# A minibinder against ubiquinone biosynthesis O-methyltransferase

The starting design is a helical minibinder of 66 residues with no settled position on its target, the ubiquinone biosynthesis O-methyltransferase of Actinobacillus pleuropneumoniae serotype 7. Every structure and outcome here comes from computation, and none from an experiment.

Target sequence: MNNIDQTELDKFEKMAATWWDPNGSFKPIHLLNPLRLDYIQQKANGLFGKKVLDVGCGGGILSEAMAKAGANVTGIDMTTEPLDVARKHAEESGLTIDYRQTTIEDFVQNQTACHAEKFDVITCMEMLEHVPDPLSIIQSCKALLKPDGVLFFSTINRTLKAYMLVIIGAEYVLKMLPKGTHEFEKFIKPAELLNWCDMANLRCQEMKGYHFNPLTEKFWLNNDVSCNYIAMLK

Starting binder: SIFSEERQREVDKKLYDRFRRYGFSEGKAREIIDQLKRNGVFEIFAAVYSEKDFDKVVALLAKIFR

Predicted structure:
């Protein structure tokens, strides 16, 4: 409730119907998903049998990929229609995934009250730029992470390149995303993310940039974090 | 670049003229264009052939530099 931007929730609610359409509003995420799954699996030394939390899971694209890799997945999100889509799609895929409508802050309270086992892996992909208080999300992730667990954040850098590619290019020129999906002021510099992680006693182990060629529809990773990036923390 | 040198010069001139009309100084207009080139995003404008679409994208970009 408190760490919620209703305008941001409303944007994702409107996209629910096409979440799993490979040519819908989430086409870039569908194209990216194999790359980010491979990265997560590599850095977590495999996902089989691991207890995994997907924070801001939306329609379940990453949650299902991790479950197919053998993880015991819990997905949390504040949206309603996207989460209903996630539950239905997981059932159709023959997957058991524990999807809950909650903030991570409320989830921490629930897990603490139940004395629940903490998580081996926590993923929080493309979410921090959509909440009023990213630090609160990061602190909550730390509270739920096992001492030897790994945490992954992905978000968008606040650079001219990111503005041109993500907002102007993807939203207005190529129209791969709905207009107004992103706000430049909410993009997150690596230094801001790392400072918040330090405040939460999380140490960044690695940071990689995502890159996309719209003509070939291929994603790749390298050390250039000037646009979208993913960070691994412990 | 997949765009001819002629197309690139045309786009450079159009961007400069538009930023000048938005009130940016000669130096600032040139710096903005140089930043687009250094960041590998100048090509977005070279792909926009409609004058209406070009002007719309320039207007969006100008908001960032004001």
């Amino acid at each position: 409730m408190n760490n919620i931007d209703q305008t941001e929730l409303d944007k994702f609610e409107k996209m629910a119907a096409t979440w799993w359409d490979p040519n819908g509003s989430f086409k870039p995420i569908h194209l990216l998903n194999p790359l980010r799954l491979d990265y997560i699996q590599q850095k977590a030394n495999g996902l089989f049998g691991k207890k995994v939390l997907d924070v801001g899971c939306g329609g379940g694209i990453l949650s299902e990929a991790m479950a197919k890799a053998g993880a015991n997945v819990t997905g949390i999100d504040m949206t309603t229609e996207p989460l209903d889509v996630a539950r239905k799609h997981a059932e159709e895929s023959g997957l058991t995934i524990d999807y809950r409508q909650t903030t991570i802050e409320d989830f921490v309270q629930n897990q603490t009250a139940c004395h629940a086992e903490k998580f081996d892996v926590i993923t929080c992909m493309e979410m921090l730029e959509h909440v009023p208080d990213p630090l609160s999300i990061i602190q909550s992730c730390k509270a739920l992470l096992k001492p030897d667990g790994v945490l992954f954040f992905s978000t968008i850098n606040r650079t001219l390149k990111a503005y041109m590619l993500v907002i102007i290019g993807a939203e207005y020129v190529l129209k791969m995303l709905p207009k107004g999906t992103h706000e430049f002021e909410k993009f997150i510099k690596p230094a801001e993310l790392l400072n918040w992680c330090d405040m939460a006693n999380l140490r960044c182990q690695e940071m990689k940039g995502y890159h996309f060629n719209p003509l070939t529809e291929k994603f790749w990773l390298n050390n250039d974090v000037s646009c979208n990036y993913i960070a691994m923390l412990k | 670049s997949i765009f001819s040198e002629e197309r690139q010069r045309e786009v450079d001139k159009k961007l400069y003229d538009r930023f000048r009309r938005y009130g940016f100084s000669e130096g600032k207009a040139r710096e903005i264009i140089d930043q687009l080139k250094r960041n590998g995003v100048f090509e977005i404008f070279a792909a926009v052939y409609s004058e209406k679409d070009f002007d719309k994208v320039v207007a969006l970009l100008a908001k960032i530099f004001r």

Each step changes the parent, meaning the best design so far, and is judged against it.

## The binder's second, third and fourth helices

Step 1. F45M+L60Y+L61M alters Phe45 in binder helix 3 and two leucines in helix 4, none with a reliable target partner. Is the result a worse binder than the parent?

Prediction: No, it binds about as poorly. Flexible methionines and an aromatic tyrosine leave the binder without a dependable placement, so the parent stays.

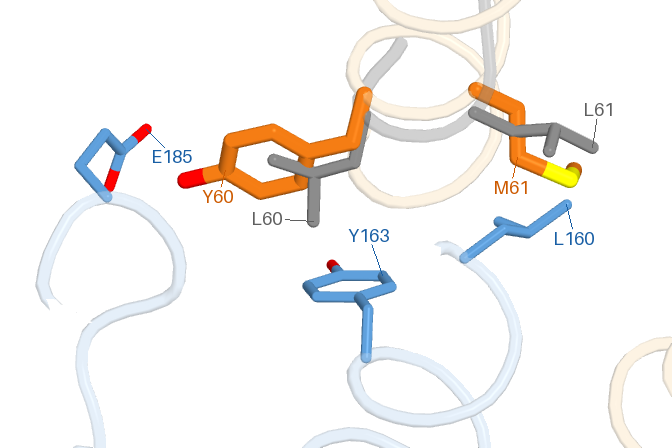
L60Y+L61M near target Leu160, Tyr163 and Glu185, with the old binder laid onto the new pose, old side chains gray, new ones orange and target residues blue. Only one of the repeated predictions is pictured each time, with dashes for its possible hydrogen bonds; the description keeps to bonds found in a majority of the models.

Step 2. N39E+L60A+I64V puts an acid in helix 2 and shortens two side chains in helix 4. The old residues have no assignable contacts. Is this beneficial, detrimental or neutral?

Prediction: Neutral. Placement remains uncertain, so contacts offer no explanation, and the changes are set aside.

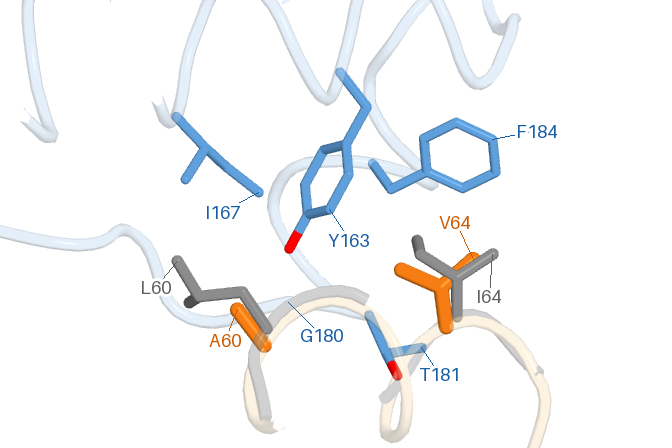
L60A+I64V near target Tyr163, Ile167 and Phe184, with the old binder laid onto the new pose.

Step 3. L60F replaces binder Leu60, still without a defined partner, with an aromatic residue. What is it likely to do to binding?

Prediction: Likely nothing. A phenyl ring here is not enough to settle the binder, and the parent stays.

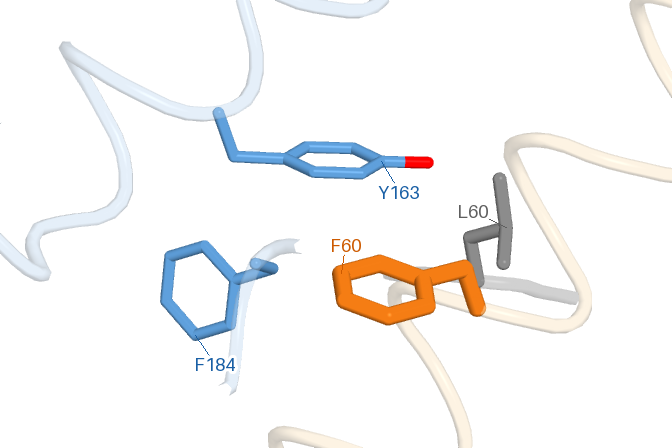
L60F near target Tyr163 and Phe184, with the old binder superimposed on the new pose.

Step 4. V41W+L61W puts tryptophans in helices 3 and 4, replacing aliphatic residues whose contacts are unknown. Should we worry about binding?

Prediction: No, it seems to stay as poor as before. The extra hydrophobic bulk brings no clear docking arrangement and is not kept.

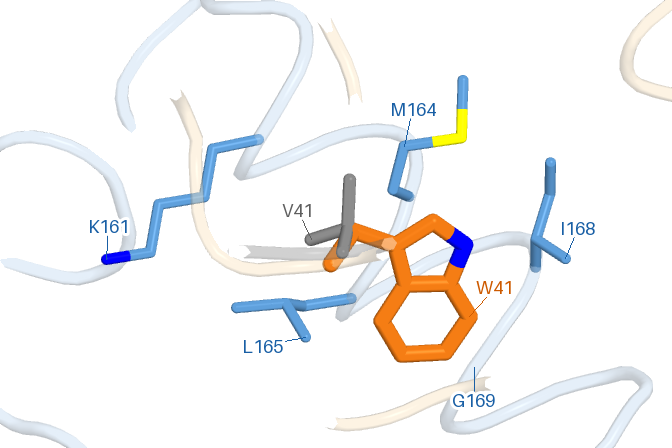
V41W near target Lys161, Met164, Leu165 and Ile168.

Step 5. V41Y gives helix 3 a ring with a hydroxyl in place of Val41, which has no established contact. Does it leave binding intact?

Prediction: Yes, essentially untouched, and the placement is still doubtful. Neither aromatic residue tried here has helped, and Val41 stays.

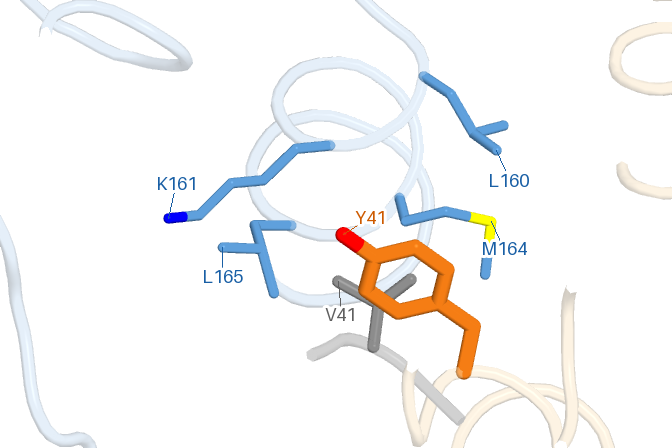
V41Y near target Leu160, Lys161, Met164 and Leu165.

Step 6. N39E+V48A+L61F alters helix 2, a loop and helix 4, at positions with unresolved contacts. Is it predicted to strengthen or weaken binding?

Prediction: Neither; binding stays equally poor. There is no trustworthy interface to interpret, and the parent stands.

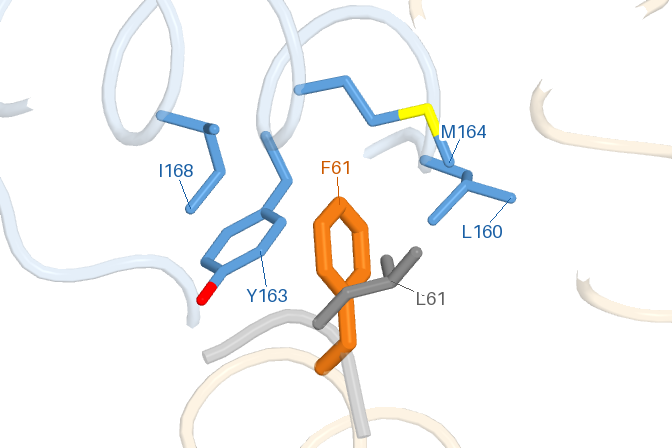
L61F near target Leu160, Tyr163, Met164 and Ile168.

Step 7. L36V+V41M+I44E shortens a side chain in helix 2 and brings methionine and an acid into helix 3. The old residues have no reliable partners. Is this a worse binder than the parent?

Prediction: No, it binds about the same. It too lacks a settled position, so the tie says little about whether a formed interface would tolerate these changes. None is kept.

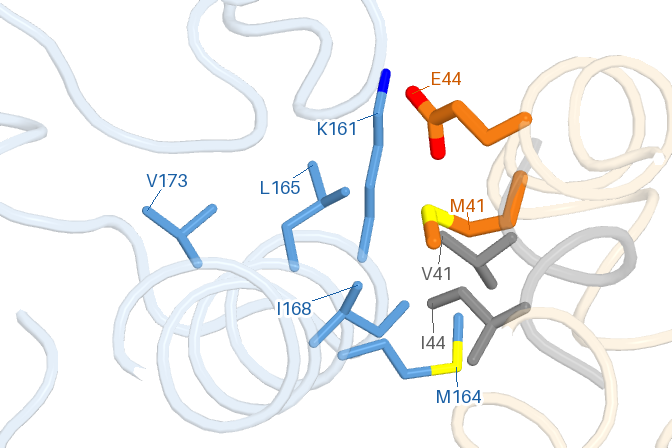
V41M+I44E near target Lys161, Met164, Leu165, Ile168 and Val173.

Step 8. N39E alone replaces the neutral Asn39 of helix 2, whose contacts are undefined, with a longer, negatively charged residue. Is it beneficial, detrimental or neutral?

Prediction: Beneficial, slightly, and this becomes the parent. Attraction to target Lys161 is conceivable, but the pose remains unreliable, and the same change brings no gain in the combinations of steps 2 and 6.

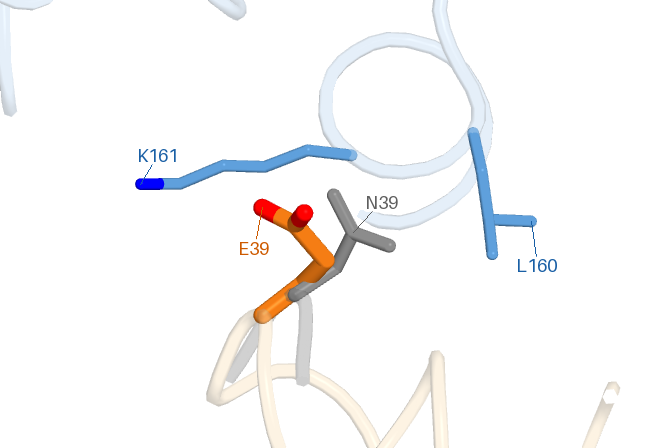
N39E near target Leu160 and Lys161.

## The target surface around Lys161, Tyr163 and Phe184

Step 9. E39D+L60W+I64F shortens the acid in helix 2 and swaps two aliphatic residues of helix 4 for aromatics. None of the old residues has a firm contact. What is this likely to do to binding?

Prediction: Likely enhance it, by a large margin, and all three changes carry forward. The binder now takes a defined position: Asp39 rests against target Lys161, Trp60 against Tyr163 and Phe184, and Phe64 against Leu160 and Phe184. Positions 60 and 64 lie about a helical turn apart, so their rings plausibly cover one hydrophobic patch together. No single change can be given the credit.

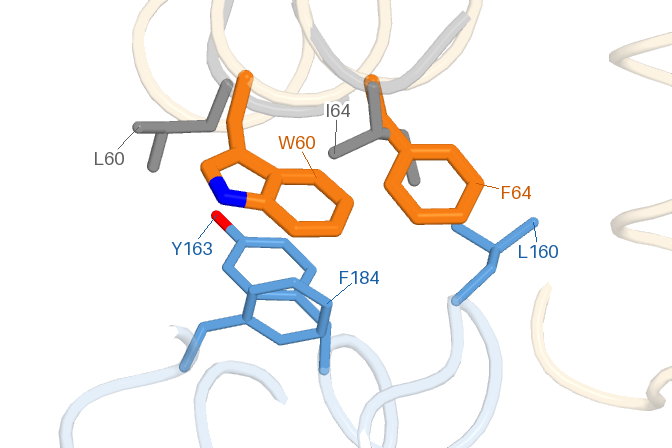
L60W+I64F near target Leu160, Tyr163 and Phe184, with the old binder laid onto the new pose.

Step 10. F3Y+D39N+W60Q alters a loop residue with no lasting target contact, neutralizes the acid beside target Lys161, and replaces the ring lying on Tyr163 and Phe184 with an amide. Should we worry about binding?

Prediction: Yes, binding is expected to worsen greatly, so the parent stays. Binder Tyr3 still has no steady partner, and Asn39 still touches Lys161. Gln60 hydrogen-bonds to target Tyr163, including through backbone, and meets Ile168 and Tyr172, but no longer Phe184.

Elsewhere, binder Ile44 loses target Leu165 and Ile168, and Ala47 loses Val173. Binder Leu36 and Val48 gain Met164 and Val173 respectively, while Lys56 nears the target's like-charged Lys179. Disturbed packing and repulsion may outweigh the new hydrogen bonding, though the three changes cannot be separated.

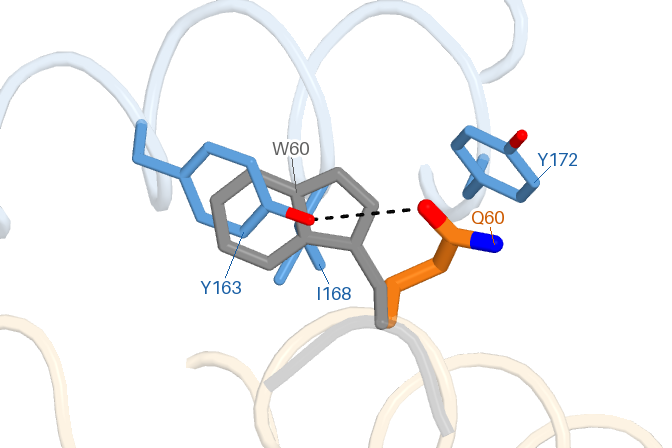
W60Q near target Tyr163, Ile168 and Tyr172, with the old binder superimposed on the new pose.

Step 11. D39E+F64I lengthens the acid touching target Lys161 and removes the ring touching Leu160 and Phe184. Does it leave binding intact?

Prediction: No, it impairs binding severely and is not kept. The binder loses its defined position even with Trp60 present. That tryptophan therefore seems insufficient alone: Asp39, Phe64 or both matter in this parent.

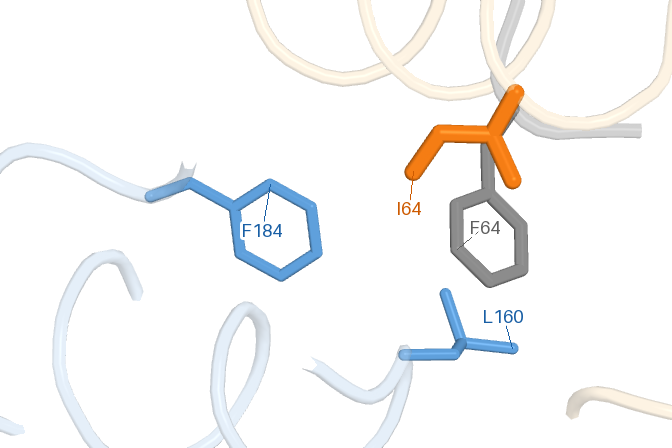
F64I near target Leu160 and Phe184.

## Binder helix 4 along the target's helical face

Step 12. D53L+V57M+W60A runs along helix 4, where Asp53 touches target Tyr172, Val57 touches Met164 and Ile168, and Trp60 touches Tyr163 and Phe184. Is it predicted to strengthen or weaken binding?

Prediction: It strengthens binding, giving a new parent with a shifted pose. Leu53 lies against target Ile167, Ile168 and Glu171, Met57 reaches Ile167 as well as Met164 and Ile168, and Ala60 retains Tyr163. Binder Lys56 forms a salt bridge with Glu171, Ile44 gains Lys161, Val41 moves from Met164 and Leu165 to Leu160, and Leu36 leaves Leu160.

Leucine probably suits the target's isoleucines and acidic Glu171 better than aspartate would, and a small residue at 60 may let the helix settle differently. These are inferences about the set, but a large ring at 60 is evidently dispensable here.

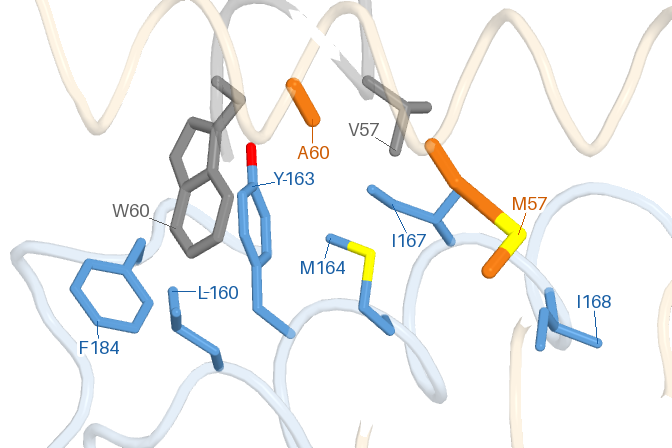
V57M+W60A near target Tyr163, Met164, Ile167, Ile168 and Phe184.

Step 13. M57L puts a branched side chain where binder Met57 meets target Met164, Ile167 and Ile168. Is this a worse binder than the parent?

Prediction: No, it binds about the same, and the parent stays. Leu57 has the same partners, and binder Lys56 additionally touches Ile167. Either hydrophobic residue appears to fill this site adequately.

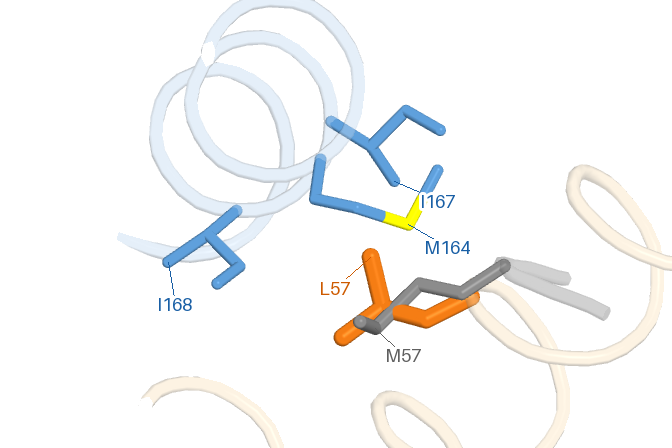
M57L near target Met164, Ile167 and Ile168.

Step 14. M57L+F64V pairs that same change with a smaller replacement for binder Phe64, which contacts target Leu160 and Phe184. Is this beneficial, detrimental or neutral?

Prediction: Beneficial, and both changes are kept. Leu57 retains target Met164, Ile167 and Ile168, Val64 keeps Phe184 while trading Leu160 for Tyr163, and binder Ile44 gains Met164. Since M57L alone is neutral, F64V appears responsible, at least alongside Leu57. Valine may fit the shifted helix better. The benefit probably depends on context, since smaller residues at 64 accompany no gain in step 2 and a large loss in step 11.

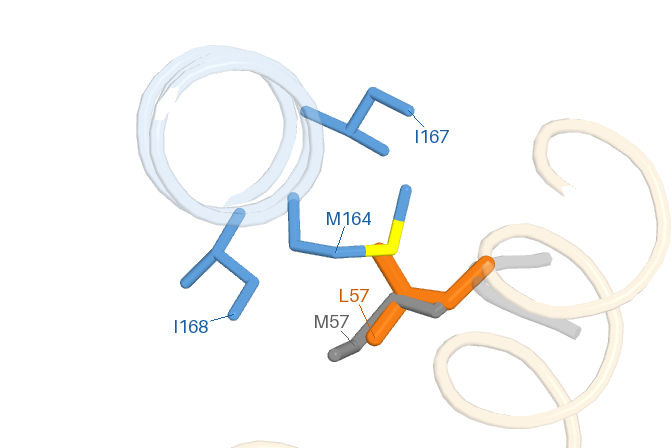
M57L beside target Met164, Ile167 and Ile168.

## The whole interface

The best design overall comes from step 14 and carries N39D+D53L+V57L+L60A+I64V relative to the start. It is predicted to bind far better than the starting design, with moderate confidence in the modelled interface.

Final binder: SIFSEERQREVDKKLYDRFRRYGFSEGKAREIIDQLKRDGVFEIFAAVYSEKLFDKLVAALAKVFR

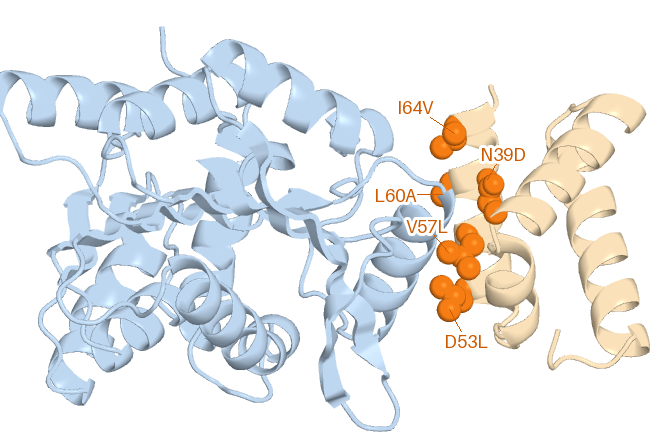
The final complex, with the target pale blue, the binder pale orange and side chains that differ from the start as orange spheres.

The predictions favor a mostly hydrophobic face built from binder helices 3 and 4. In helix 3, Val41 covers target Leu160 and Lys161, Ile44 covers Lys161, Met164 and Leu165, and Phe45 meets Met164. In helix 4, Leu61 also meets Met164, and Phe65 rests on Leu160.

Along the rest of helix 4, they favor leucine at 53 against target Ile168 and Glu171, lysine at 56 paired with Glu171, and leucine or methionine at 57 against Met164, Ile167 and Ile168. In that setting, small side chains suit the target's aromatic patch: alanine at 60 on Tyr163, and valine at 64 on Tyr163 and Phe184. Binder Asp39 is retained, though it is not among the final contacts and its contribution is never isolated.

The predictions argue against the combination that puts polar glutamine at 60 and brings binder Lys56 near target Lys179, and against relying on bulk at 41 or 61 to anchor an unsettled binder. They also caution against copying residues without their neighbors: Ala60 and Val64 bring no computed gain alongside Glu39, Asp53 and Val57, yet belong to the best design alongside Asp39, Leu53 and Leu57.